# Side-chain choices for a minibinder against an alpha/beta hydrolase

A strand edge next to a hydrophobic surface poses a double chemical problem: its backbone needs hydrogen-bond partners, while the nearby side chains need a nonpolar cover of matching shape. This site, on an alpha/beta hydrolase family protein from Eubacteriales, has both features.

Target sequence: MLFQTYGDRRNPAVLFFHAMGVTGASSEPIARYLQDRYFCILPTSTVYCEGQKYVSKADEVRQVEEYLKSQGVERLELVAASSIGADLAMAFLTGTKLPFIRK

Starting sequence of the 82-residue minibinder: FSDIPAFLFISYSEELAYLVADANRDYLRNNGVRHFLVTVERRIEDGEPVWVVEVFWDDEKMGRREREFAEILIFGEPRKRN

Predicted structure:
Amino acid sequence: MLFQTYGDRRNPAVLFFHAMGVTGASSEPIARYLQDRYFCILPTSTVYCEGQKYVSKADEVRQVEEYLKSQGVERLELVAASSIGADLAMAFLTGTKLPFIRK
Amino acid sequence: FSDIPAFLFISYSEELAYLVADANRDYLRNNGVRHFLVTVERRIEDGEPVWVVEVFWDDEKMGRREREFAEILIFGEPRKRN
């Protein structure tokens, strides 16, 4: 899985799930509005990554969780999804052990 | 407007929800999209407030060409599969 990021990694983190048929880069315009105050994380599903093999939705979620851990991200301030791409976002929100942070 | 949002954002931060709503409005307006609505709604989840931001197209006024363009702006250009 490929991850694009915008903003300082010390800032509160936000996560974007892209729609079917596109990549994580699709959220760049909105991420650039937030990057001064937020660490924006834009994963691209393995389906659209050259040289990678899609296994399952649960495996995609696990890769996202491992990336967040590797970057020291312990909480998320926002999760974004298209209506079409919401399956992966829902699997992440229901399956993750990371706190979706309040305030 | 449509019954189903094209895009949604969920946050426990009121400030972030309004920043994201404004970002979507500015991005769409600046690129010439006119027939959209961005809403911010507070909901209660497990006793805590959460803010949901939704982007809708106006099904009655938005033509197919404008909708296709707006969807490219929000979702990005489609990627060719290998």
């Amino acid at each position: 899985m490929l991850f694009q990021t915008y903003g300082d990694r010390r800032n509160p983190a936000v996560l974007f799930f892209h729609a079917m048929g596109v990549t994580g880069a699709s959220s760049e315009p909105i991420a650039r509005y937030l990057q001064d105050r937020y660490f924006c994380i834009l994963p691209t599903s393995t389906v659209y990554c050259e040289g990678q093999k899609y296994v399952s939705k649960a495996d995609e979620v696990r890769q996202v969780e491992e990336y967040l851990k590797s970057q020291g991200v312990e909480r998320l301030e926002l999760v974004a999804a298209s209506s079409i791409g919401a399956d992966l976002a829902m699997a992440f929100l229901t399956g993750t052990k990371l706190p979706f942070i309040r305030k | 407007f449509s019954d189903i949002p094209a895009f949604l954002f969920i946050s426990y931060s009121e400030e972030l929800a309004y920043l994201v709503a404004d970002a979507n409005r500015d991005y769409l307006r600046n690129n010439g999209v006119r027939h959209f609505l961005v809403t911010v709604e507070r909901r209660i989840e497990d006793g805590e407030p959460v803010w949901v931001v939704e982007v809708f197209w106006d099904d009655e006024k938005m033509g197919r060409r404008e909708r296709e363009f707006a969807e490219i702006l929000i979702f990005g250009e489609p990627r060719k599969r290998n």

The binder's first strand pairs with target V79, A81 and S83, and its first helix lies against target I30, Y33 and L34. Target residues are always labelled as such; all others belong to the binder. Every structure and outcome here is computed, so the effects are plausible but untested by experiment. Each mutant is compared with the parent sequence, meaning the best design up to that point.

1. The L19N, V20Y, A23W mutant is predicted to bind the target far less tightly than the parent sequence. In the parent's first helix, L19 touches target L34, V20 touches target L34 and L78, and A23 meets target I30 and Y33. The mutant cannot be placed reliably, so its contacts are unknown. Crowding by the rings or the loss of a nonpolar leucine could be responsible, but the effects cannot be separated. None of these mutations is kept.

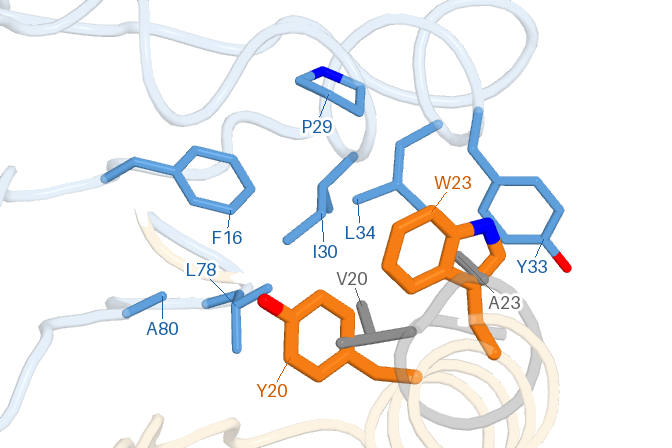
A23W and V20Y near target I30, Y33, L34 and L78, with old side chains in gray, new ones in orange and target residues in blue. Only one of the repeated predictions is pictured each time, with dashes for its possible hydrogen bonds; the text goes by what most predictions agree on, which may be fewer bonds.

2. A23F is flagged for a gain in predicted affinity. On the first helix, phenylalanine keeps alanine's contacts with target I30 and Y33 and extends to target P29. Nearby, F9 and V20 pick up target I30, although V20 leaves target L34 and L78. The ring probably covers this nonpolar helix face more fully than a methyl group can. A23F enters the parent sequence.

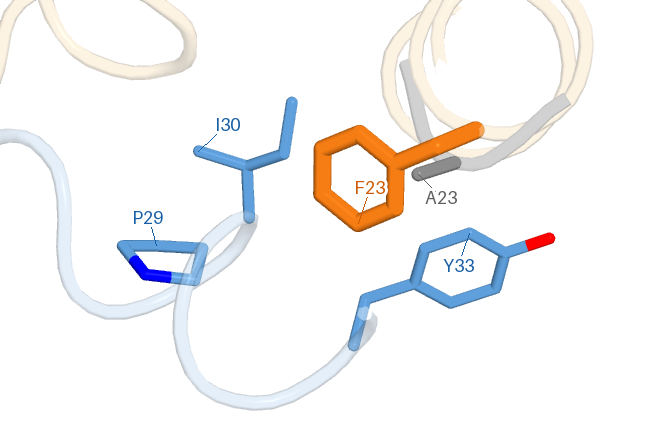
A23F with target P29, I30 and Y33.

3. The computed result for L16M is weaker binding to the target. L16, on the first helix, nestles among target L34, Y38, E77 and L78. Methionine reaches target V14, gives up target E77 and keeps the rest. A flexible, unbranched chain may fill this space less snugly than leucine, so L16 stays.

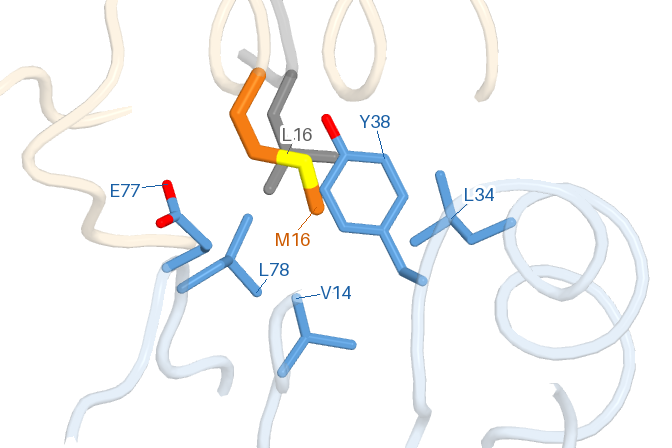
L16M with target V14, L34, Y38, E77 and L78.

4. On this prediction, L19F would make binding weaker. L19, a helical turn further along, only grazes target Y33, L34 and Y38. Phenylalanine rests against target Y33 and L34, but L16 loses its own contact with target L34. The ring may be gaining its place at a neighbour's expense, and it is not kept.

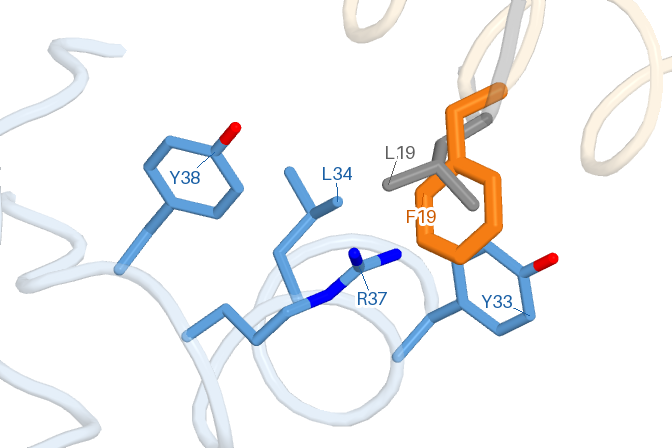
L19F with target Y33, L34, R37 and Y38.

5. Carrying Y12I, the binder is expected to hold the target about as well as the parent sequence does. Y12, in the loop after the first strand, lies against target R102 and hydrogen-bonds to its backbone. Isoleucine trades these contacts for packing against target E77, and the salt bridge from E48 to target R102 disappears. The backbone hydrogen bond with target E77 survives. Gains and losses appear to balance, and the parent is unchanged.

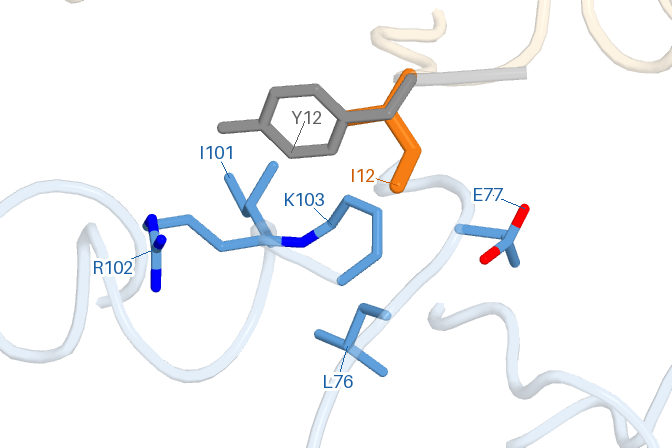
Y12I with target E77, I101 and R102.

6. Under L16I, predicted binding to the target is far worse. Isoleucine retains target Y38 and L78 but loses target L34 and E77. It matches leucine in size but branches closer to the backbone, which also suits a helix less well. Together with L16M, this suggests that the position needs a particular shape as well as hydrophobicity. Leucine remains.

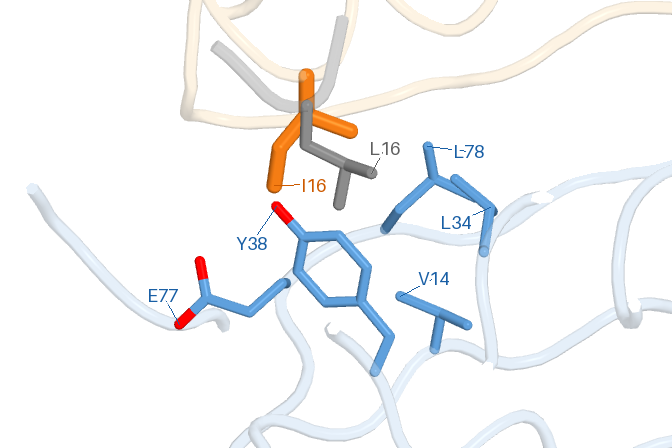
L16I with target L34, Y38, E77 and L78.

7. Taken alone, the Y12W mutant is predicted to bind the target more tightly than the parent sequence. Tryptophan preserves the loop's backbone hydrogen bond with target E77 and exchanges tyrosine's contacts at target R102 for a spread across target E77, L78, V79, F100 and I101. Its broad ring plausibly covers nonpolar surface that neither tyrosine nor isoleucine spans. Y12W is carried forward.

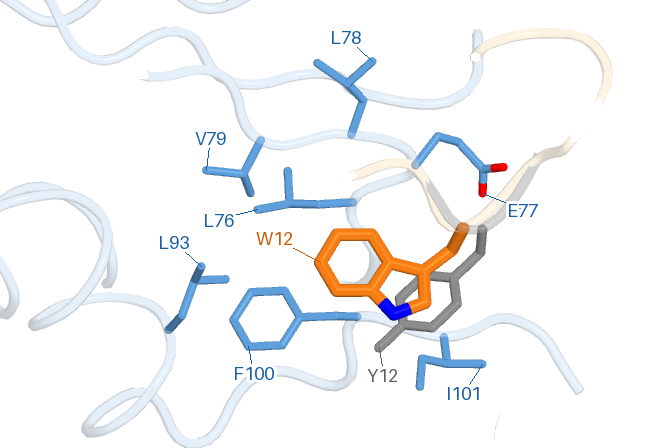
Y12W with target E77, L78, V79, F100 and I101.

8. L19R registers as possibly neutral for predicted affinity. Leucine now just brushes target Y33, R37 and Y38. Arginine hydrogen-bonds to the backbone of target Y33 and forms a salt bridge with target D36, but it also brings positive charge close to target R37. Repulsion may cancel the attraction, which is why a new salt bridge should be judged with its neighbours. The parent keeps L19.

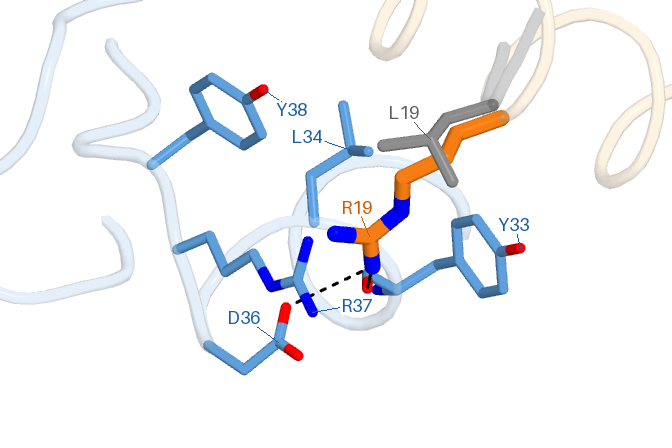
L19R with target Y33, D36 and R37.

9. For F9A, I10Y and F75I together, the computed result is tighter binding. On the first strand, A9 keeps target L78 and A80 but releases target I30, while Y10 retains the backbone pairing with target V79 and adds target L93. On the second helix, I75 swaps packing against target A19 and S82 for target S83, and its backbone hydrogen-bonds to target S26. F7 also shifts from target A81 and S82 to target I30, and the I74 backbone bonds to target S82. The interface seems to resettle as a whole, so no single mutation can take the credit. All three join the parent sequence.

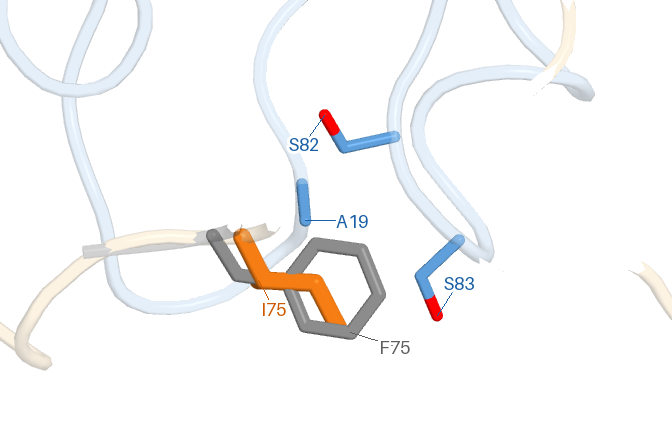
F75I with target A19, S82 and S83.

10. On this prediction, L8I would leave binding much the same. Both leucine and isoleucine pair with target A81 through the backbone of the first strand. That bond does not involve the side chain, which probably explains the tolerance. L8 is retained.

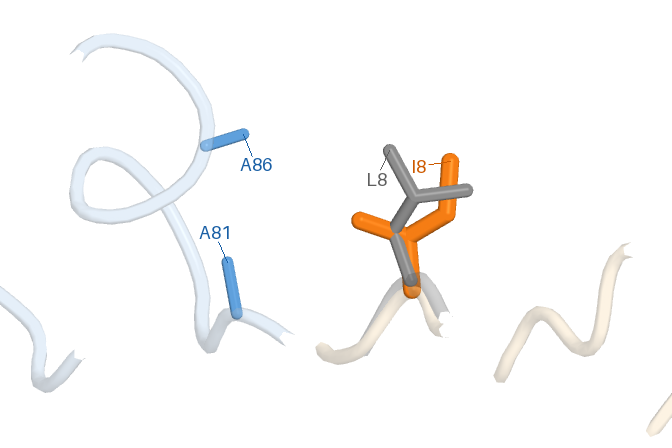
L8I with target A81 and A86.

11. Carrying Y10K, F23K and I75F, the binder forms a modelled interaction weaker than that of the parent sequence. K10 still pairs with target V79 but loses target L93, and K23 keeps target I30 and Y33 but loses target P29. F75 adds target A19 and S82, and S11 gains a hydrogen bond to the backbone of target E77. Putting charges against nonpolar surface could be costly, but the phenylalanine may contribute too. The set is dropped.

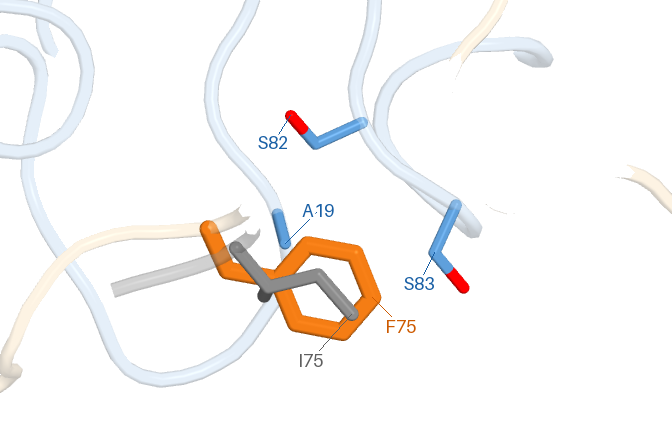
I75F with target A19, S82 and S83.

12. Under Y10K alone, predicted binding is essentially unaffected. The strand's bond to target V79 persists and S11 bonds to the backbone of target E77, while position 10 loses target L93 and R81 loses target V47 and Y48. The tyrosine ring therefore looks dispensable, and the previous loss more likely involves F23K, I75F or the mutations acting together. The parent keeps Y10.

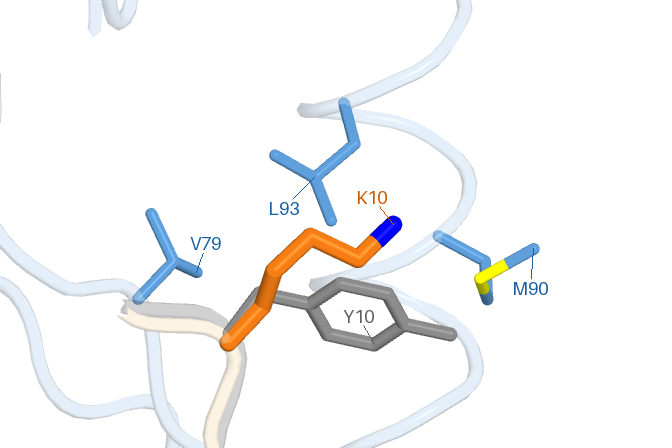
Y10K with target V79, M90 and L93.

13. The single mutant E77D is predicted to bind the target more tightly than the parent sequence. Binder E77, in the loop after the second helix, lightly touches target G21 and V22, and the shorter aspartate only skims target V22. W12 gains target R102, whereas R79 loses its backbone bond with target G21 and R81 leaves target V47 and Y48. These contacts do not readily explain the gain. E77D is carried forward.

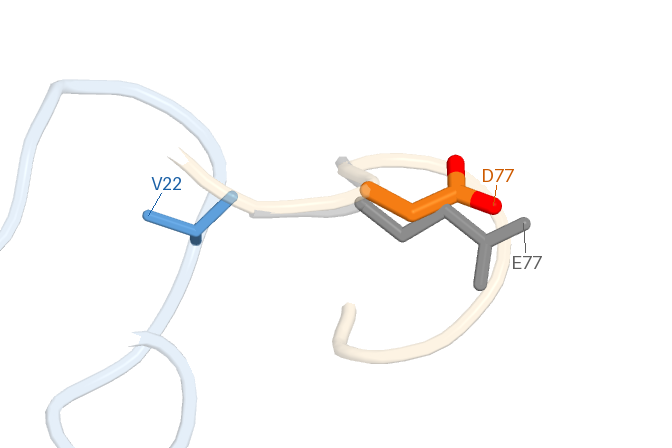
Binder mutation E77D with target V22.

14. L8I, now in the parent containing D77, is flagged as probably making no difference to predicted affinity. The strand pairing with target A81 is unchanged, and the I75 backbone picks up a hydrogen bond to target S26. Position 8 again seems to accept either branching pattern, and the mutation is not adopted.

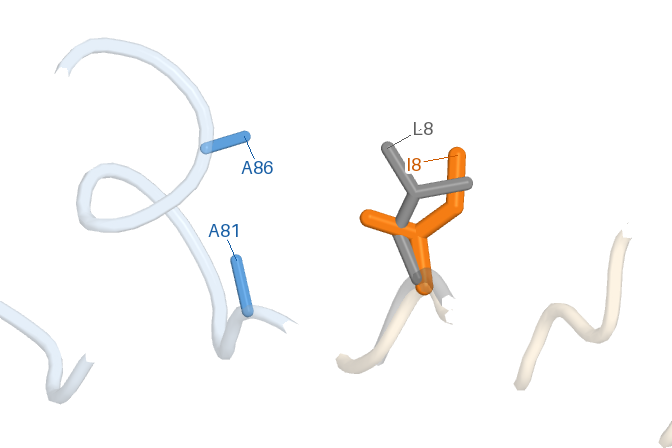
L8I beside target A81 and A86.

15. Computed binding for N82Y is about unaltered. At the binder's C terminus, asparagine has only a glancing contact with target T23, and tyrosine a similarly faint one with target V22. W12 also loses target I101 and R102 without evident cost. A large ring probably offers little where it is hardly buried, and N82 stays.

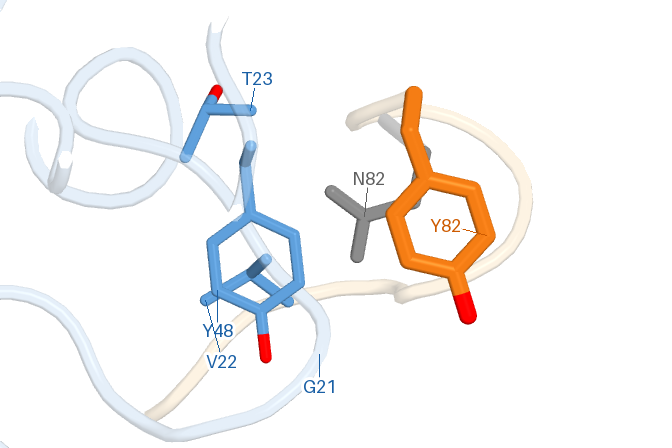
N82Y with target G21, V22, T23 and Y48.

16. On this prediction, V20A would make little difference to binding. On the first helix, valine rests against target I30, whereas alanine scarcely reaches target I30 and L78. Meanwhile, L19 settles against target L34 and S11 bonds to the backbone of target E77, which may offset the smaller side chain. The parent keeps V20.

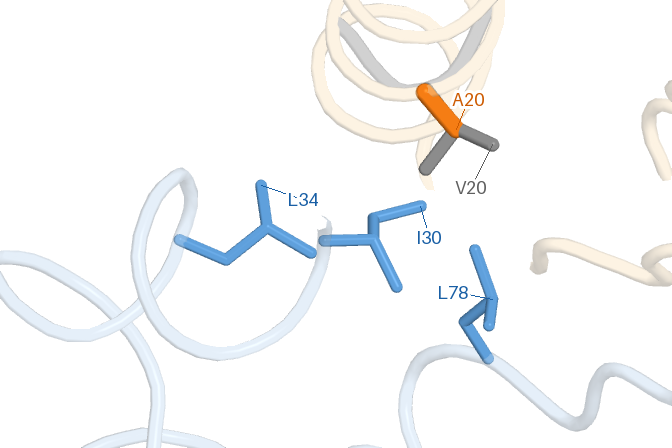
V20A with target I30, L34 and L78.

The best design overall is mutant 13, which carries F9A, I10Y, Y12W, A23F, F75I and E77D. It is predicted to bind far better than the starting sequence, and its interface is modelled with confidence.

Final sequence: FSDIPAFLAYSWSEELAYLVADFNRDYLRNNGVRHFLVTVERRIEDGEPVWVVEVFWDDEKMGRREREFAEILIIGDPRKRN

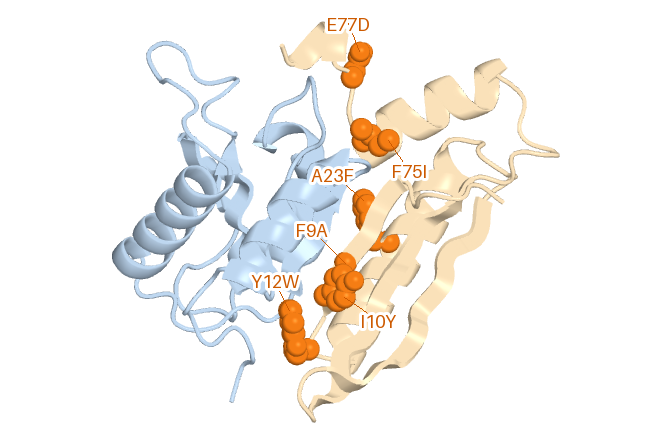
The whole final complex, with the target in pale blue, the binder in pale orange and side chains that differ from the start as orange spheres.

For this target, the predictions favor a paired strand flanked by well-fitted nonpolar side chains. Binder positions 6, 8, 10 and 12 supply backbone hydrogen bonds to target S83, A81, V79 and E77, with some freedom of side chain at 8 and 10. The clearest preferences are tryptophan at 12 near target L78 and I101, leucine at 16 against target L34 and Y38, and phenylalanine at 23 across target P29, I30 and Y33. E15 adds a salt bridge to target R37, though its contribution is untested. A9, Y10 and I75 are favored as a group, and aspartate is favored at 77 for reasons that remain unclear.

The predictions argue against methionine or especially isoleucine at 16, phenylalanine at 19, and the combination of asparagine at 19 with large rings at 20 and 23. They also disfavor lysines at 10 and 23 together with phenylalanine at 75. Added bulk appears most useful where it covers nonpolar target surface and leaves the fit of L16 intact.